# Changing a minibinder against a DUF3168 protein

We start with a 71-residue minibinder lying against the strands of a DUF3168 domain-containing protein. All structures and binding outcomes here are computational predictions, not laboratory measurements.

The target: MSLPTFDTARDEIQGLFKARWDAETPAVNGGVVPRVEWQGVDAQTPPPVGAPWARVTVRHSNTPVHTLAPAGSRRFTRTGLVTVQVFTPTIDGGGLSLAEKLATIARNAYEGRGTASGIWFRNARIQEIGLDPAGWYQMNVLVEFQYDERR

The starting binder: SIEIIEDDDGYKIIFPNGEFVLFDEYGFVLLLDDVHKELDEDGRSVFIDEDGDRVRIYYEDGLLIIEIIEN

This is the structural model for those sequences.
Amino acid sequence: MSLPTFDTARDEIQGLFKARWDAETPAVNGGVVPRVEWQGVDAQTPPPVGAPWARVTVRHSNTPVHTLAPAGSRRFTRTGLVTVQVFTPTIDGGGLSLAEKLATIARNAYEGRGTASGIWFRNARIQEIGLDPAGWYQMNVLVEFQYDERR
Amino acid sequence: SIEIIEDDDGYKIIFPNGEFVLFDEYGFVLLLDDVHKELDEDGRSVFIDEDGDRVRIYYEDGLLIIEIIEN
């Protein structure tokens, strides 16, 4: 397994989420995996009417910490935040309760975890956003990540 | 004063005390940093920092409107 790089880390982070989300959400959502909208994908399609959905955003912070070493042997510590926005419909009474269940699955996808390539996650938490004027109940899952990139 | 910073993936609104709310490019909240959200009587979002500064945020005719609520 190669070490993570800036351009592969997002795919690994997203893959970890997708694996857990696809496996566990049907049990709480009537056998259906809620739609996920990924960062960088044009959201031309309107959000699903009356169904839950989520968006995953990976944002690196530019914290330039590296070891003293020759070029090609330097270790750069990359950090950032994963945000999973969970949206549930407010019509028909499932809003907050379903959002809590989905957000818990999303949090558990990362809590106490790391990838084989060396991406570590910490401080996974749920932040309630509440009702949105567009008719959604929203909860966010916030997760900090860290990895070393060599170059 | 209230600052608005745009970047590739969204918008950040920074209150005078440095607390903020971060939005995605579609206007949904990505992060509240010591800011909480309420809805006003018309169903529009109001964000409030710990010092009581208030900002109303909504879309009108495809434009993001950021309204500082004074007093």

The binder's backbone from Val29 to Leu32 hydrogen-bonds to target Gln85, Gln138, Asn140 and Gln127. Just before that stretch, binder Phe28 nestles among target Trp53, Phe87, Asp132 and Trp136. Binder Asp7 and Asp9 form salt bridges with target Arg59, and binder Asp24 with target Arg55. This is our first working design.

## 1. L30N

L30N is expected to be a much weaker binder. Binder Leu30 sits on a strand, covering target Thr57, Thr83 and Gln85. With asparagine, no reliable bound structure emerges, perhaps because a small polar amide covers that surface poorly.

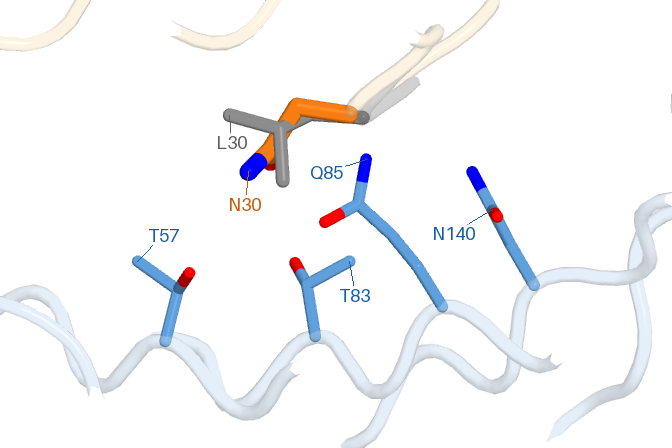
L30N near target Thr57, Thr83, Gln85 and Asn140, with the old side chain gray, the new one orange and target residues blue. The close-ups each come from a single predicted structure, whose polar contacts are dashed; the text follows the consensus of the predictions, so the two can differ.

## 2. Y26F/V29D/K37R

We expect Y26F/V29D/K37R to bind far more weakly, and its placement is uncertain. Originally, binder Tyr26 leans on target Arg55, Val29 on target Ile129, and Lys37 hydrogen-bonds to the backbone of target Leu131. A charge beside greasy Ile129 could be costly, but the changes cannot be separated.

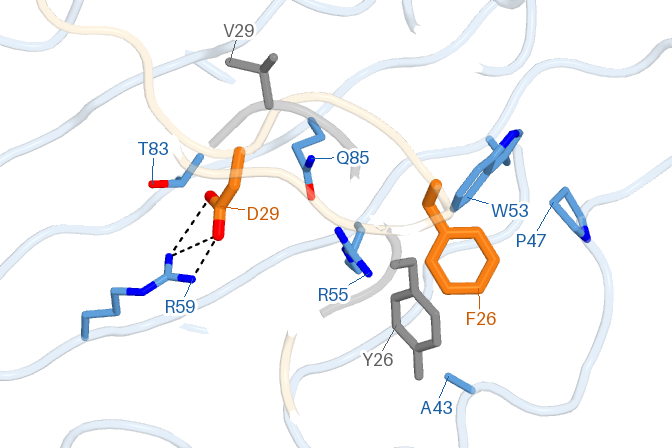
V29D and Y26F with target Trp53, Arg55 and Gln85.

## 3. Y26N/L31F/L32M

Y26N/L31F/L32M leaves expected binding about the same. Binder Asn26 only grazes target Arg55, Phe31 keeps the contact with target Leu142, and Met32 retains the backbone bond to target Gln127 but loses leucine's packing. A new salt bridge from binder Glu25 to Arg55 may compensate. We keep the starting design.

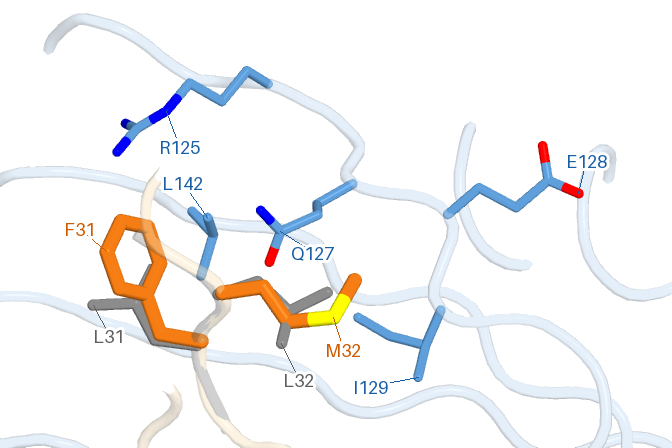
L32M and L31F with target Gln127, Ile129 and Leu142.

## 4. D7E/E25P/V29P

D7E/E25P/V29P is expected to be a stronger binder and becomes the working design. Binder Glu7 keeps the salt bridge to target Arg59, Pro29 preserves valine's contacts, and Pro25 rests against target Arg55, where glutamate had no lasting partner. Binder Asp24 trades its salt bridge for packing, while Tyr26 leaves Arg55 and hydrogen-bonds to target Glu37. Prolines may stiffen these loop positions, though no single change can take the credit.

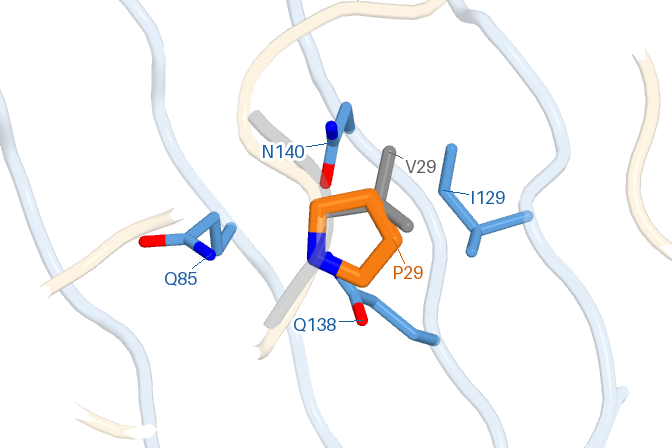
V29P with target Gln85, Ile129, Gln138 and Asn140.

## 5. L22Y

With L22Y, we expect a weaker binder. On this binder strand, tyrosine lies against target Arg59, which leucine only brushed. However, binder Tyr26 loses target Glu37 and Thr45 and returns to Arg55, a shift that may outweigh the gain.

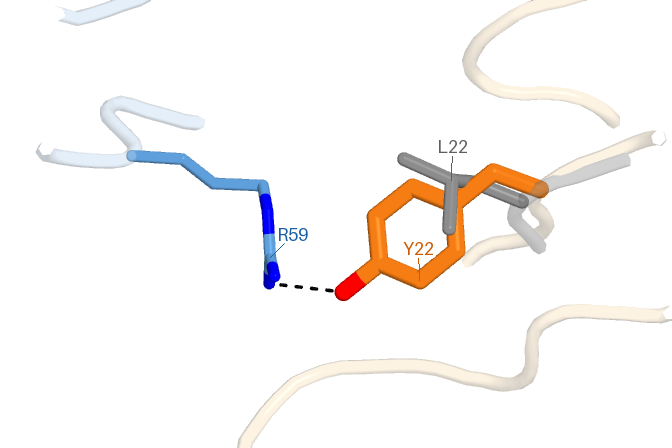
L22Y beside target Arg59.

## 6. F28M

F28M is also expected to be a weaker binder. The binder's loop phenylalanine touches target Pro46, Phe87, Asp132 and Trp136. Methionine gains a backbone bond to target Gln85 but loses Pro46 and Trp136, suggesting that a flexible chain fills this site less well than a broad ring.

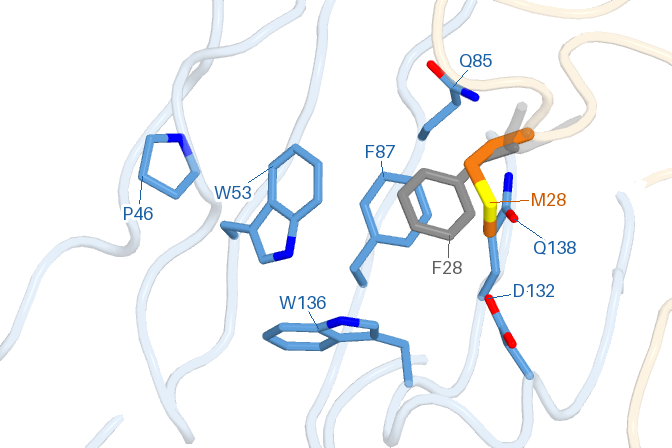
F28M among target Pro46, Phe87, Asp132 and Trp136.

## 7. L22Q/D24Q/K37M

Expected binding drops sharply for L22Q/D24Q/K37M, which has no dependable modelled complex. It replaces binder Asp24, hydrogen-bonded to target Gln85, and Lys37, whose amine methionine cannot mimic, along with the lightly engaged Leu22. We cannot say which change matters most.

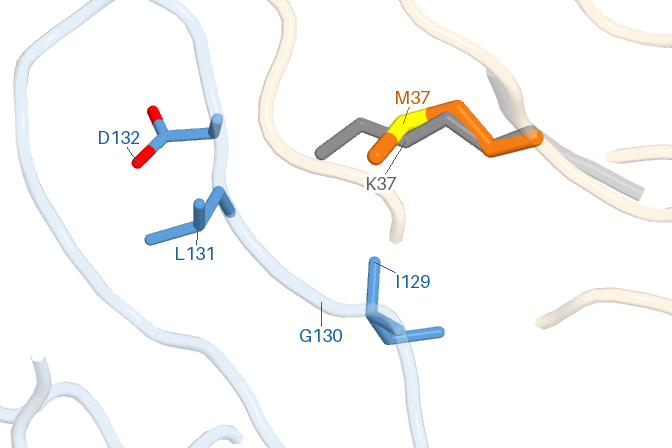
K37M near target Ile129, Gly130, Leu131 and Asp132.

## 8. L31F

L31F is expected to bind about as well as the working design. The binder's new ring keeps target Leu142 and reaches Leu81, while binder Leu39 loses target Leu131. Either hydrophobic side chain seems acceptable, and leucine stays.

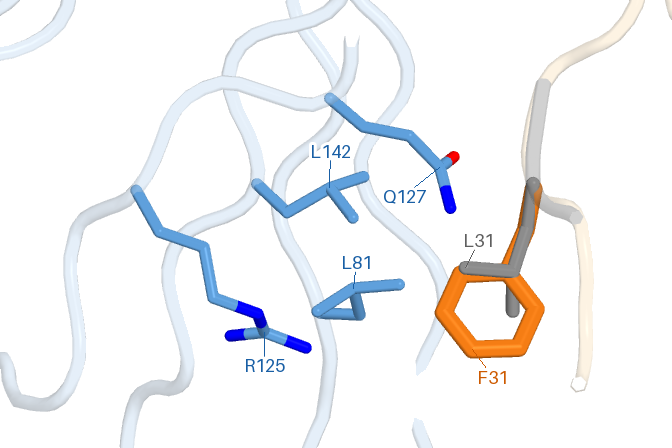
L31F with target Leu81 and Leu142.

## 9. Y26D/F28N/L32M

For Y26D/F28N/L32M, the expectation is a weaker binder. Binder Tyr26 spans target Glu37, Trp53 and the loop around Thr45. Aspartate gives that up, pairing with target Arg55 but approaching the like-charged Glu37. Binder Asn28 packs only against target Phe87, and Met32 stops packing against target Gln127. Losing both rings plausibly contributes.

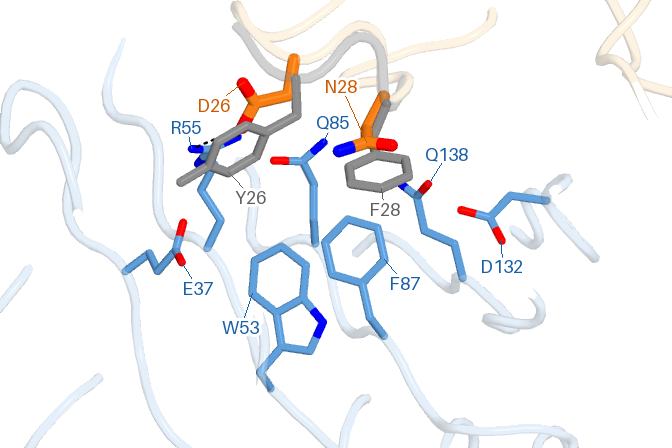
Y26D and F28N with target Glu37, Arg55 and Phe87.

## 10. Y26R

Y26R makes little difference to expected binding, so tyrosine stays. The binder's arginine replaces the hydrogen bond to target Glu37 with a salt bridge and bonds to the backbone of target Ala43 and Thr45. Repulsion from nearby target Arg35 and Arg55 may cancel the benefit.

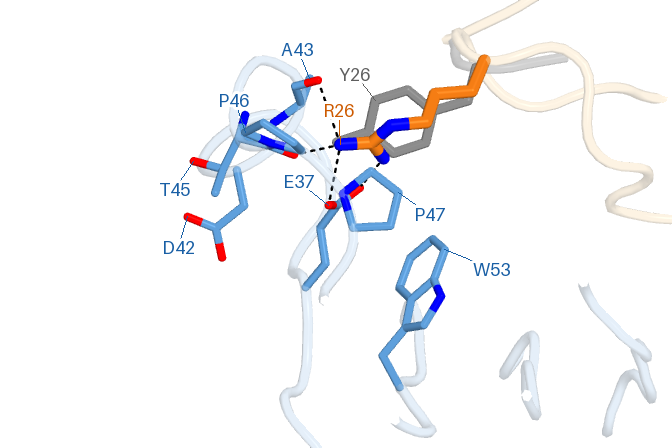
Y26R with target Glu37, Ala43, Thr45 and Pro47.

## 11. L22W

L22W is expected to be a comparable binder, and we retain leucine. Tryptophan lies against target Arg59, as tyrosine did, while binder Leu39 loses target Leu131. Bulk alone therefore seems not to explain tyrosine's result, and neither ring offers a predicted gain.

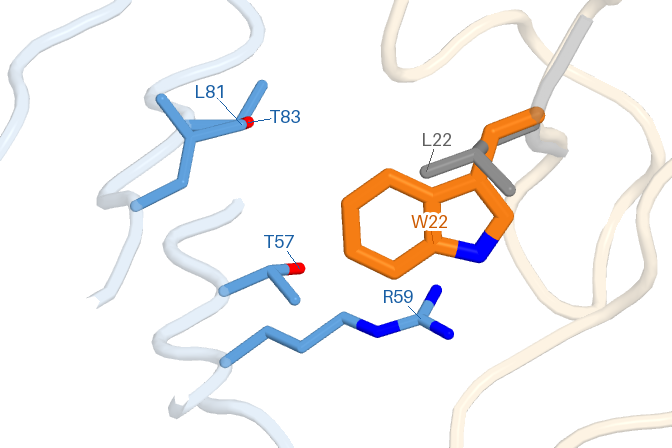
L22W near target Thr57, Arg59, Leu81 and Thr83.

## 12. D24N/F28I/L32M

We expect a far weaker binder from D24N/F28I/L32M, and cannot place it reliably. Binder position 24 loses its charge beside target Arg55, position 28 its ring beside target Phe87, and position 32 its branching beside target Ile129. Met32 has appeared in a tolerated mutant, so suspicion leans toward the other changes.

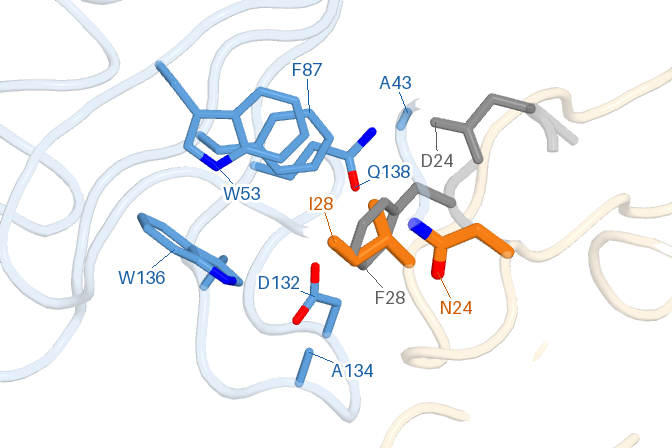
F28I and D24N with target Trp53, Phe87, Asp132 and Trp136.

## 13. Y11F

Y11F is expected to be a stronger binder, and we carry it forward. Neither ring on this binder strand holds a lasting target contact. Elsewhere, binder Asp9 gains target Gln39 and Gly40, while Phe28 loses target Trp136. The contacts offer no clear explanation, and the effect may be indirect.

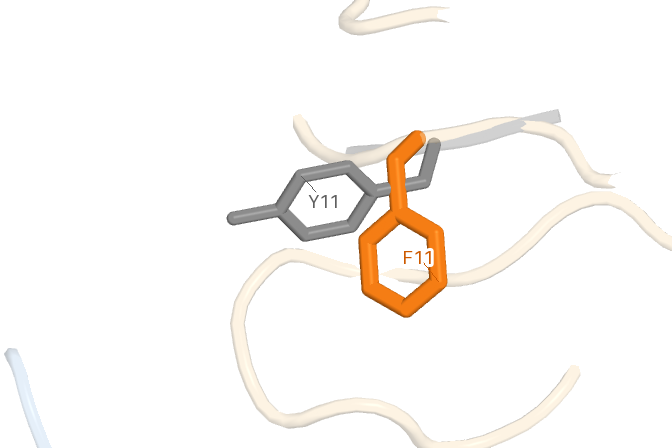
Y11F, with no target residue close enough to be drawn.

## 14. L32M

On its own, L32M leaves expected binding essentially unchanged. The binder keeps its backbone bond to target Gln127 and its contact with Ile129, losing only the packing against Gln127. That packing appears dispensable, but the working design retains leucine.

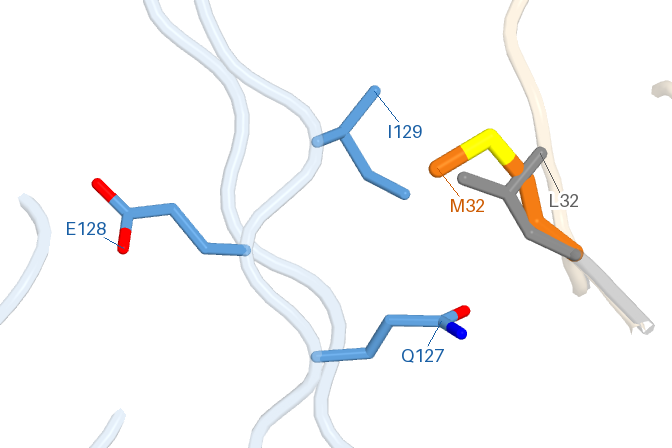
L32M with target Gln127, Glu128 and Ile129.

## 15. K12D

K12D gives what is expected to be a stronger binder, and joins the working design. On the binder's second strand, lysine had no regular target partner, whereas aspartate forms a salt bridge with target Arg59. New backbone bonds link binder Phe23 to Arg59 and binder Leu30 to target Thr83. Reversing the charge near an arginine probably helps the binder settle in.

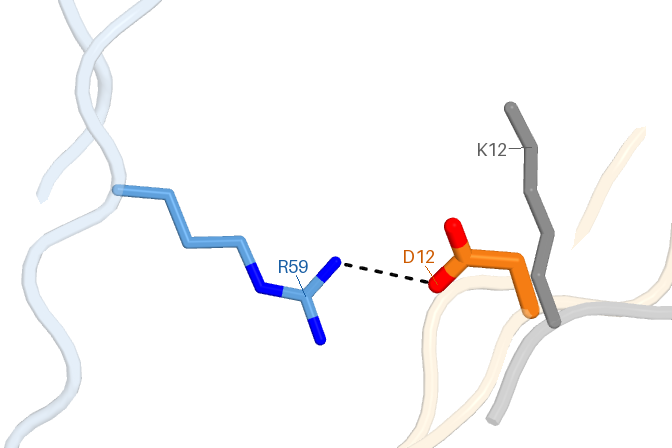
K12D beside target Arg59.

## 16. F28W

F28W is expected to be an equally good binder, or thereabouts, so phenylalanine stays. Tryptophan exchanges target Pro46 for Trp53 and hydrogen-bonds to target Asp132, but binder Pro25 loses target Arg55 and Tyr26 its bond to target Glu37. The larger ring seems to fit at some cost to its neighbours.

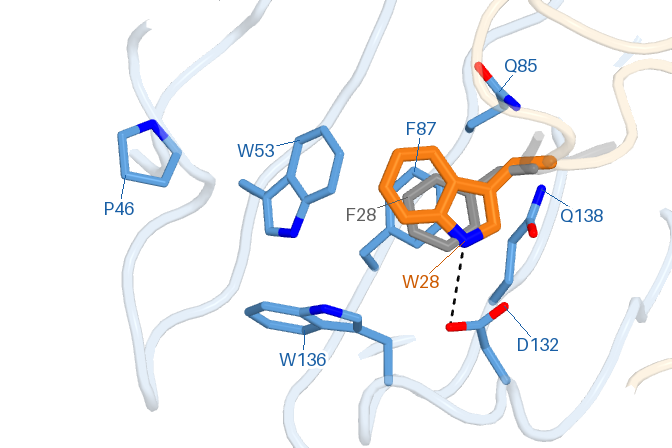
F28W among target Pro46, Trp53, Phe87 and Asp132.

## 17. D24S/F28Y/K37Y

D24S/F28Y/K37Y is expected to be a much weaker binder, with no trustworthy bound arrangement. It removes the binder's charges near target Arg55 and Leu131 and adds a hydroxyl near target Phe87. Every mutant altering binder Asp24 or Lys37 fares this badly, although neither is ever changed alone.

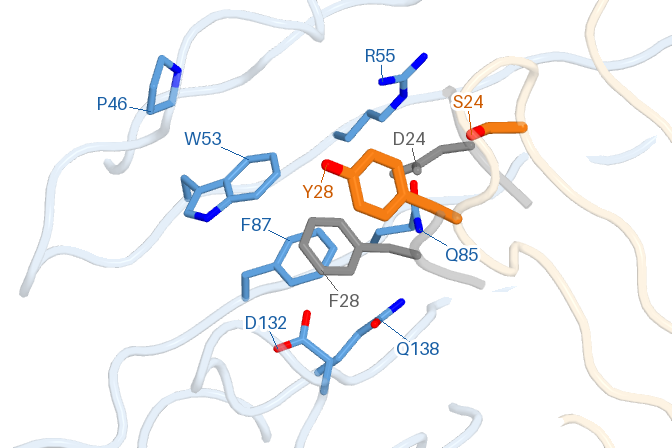
F28Y and D24S with target Arg55, Gln85, Phe87 and Asp132.

## What this target wants

The best design carries D7E/Y11F/K12D/E25P/V29P and is expected to be a much stronger binder than the start, with a confidently modelled interface.

Its sequence: SIEIIEEDDGFDIIFPNGEFVLFDPYGFPLLLDDVHKELDEDGRSVFIDEDGDRVRIYYEDGLLIIEIIEN

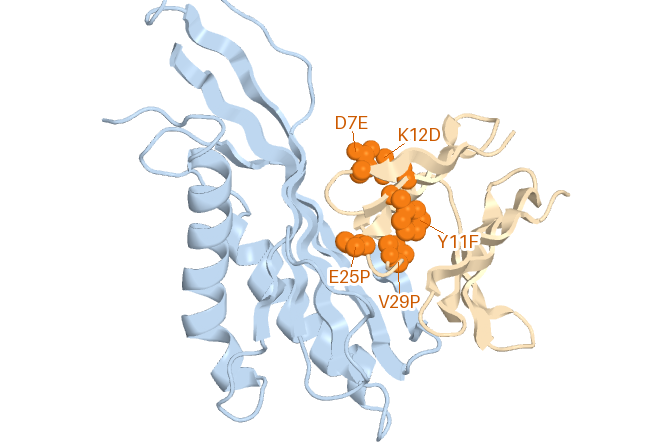
The final complex, with the target pale blue, the binder pale orange and side chains that differ from the start as orange spheres.

The predictions favor a binder whose backbone from 29 to 32 bonds to the target's strands, with leucine at 30 over target Thr57, Thr83 and Gln85. Binder positions 31 and 32 tolerate the other hydrophobic residues tried. Position 28 prefers phenylalanine or tryptophan beside target Phe87, and 26 takes tyrosine or arginine toward target Glu37.

They also favor aspartate at binder position 12 facing target Arg59, phenylalanine at 11, and, as a set, Glu7, Pro25 and Pro29. They argue against asparagine at binder position 30, methionine at 28 and tyrosine at 22. Keeping binder Asp24 and Lys37 looks prudent, though that evidence comes only from combined changes.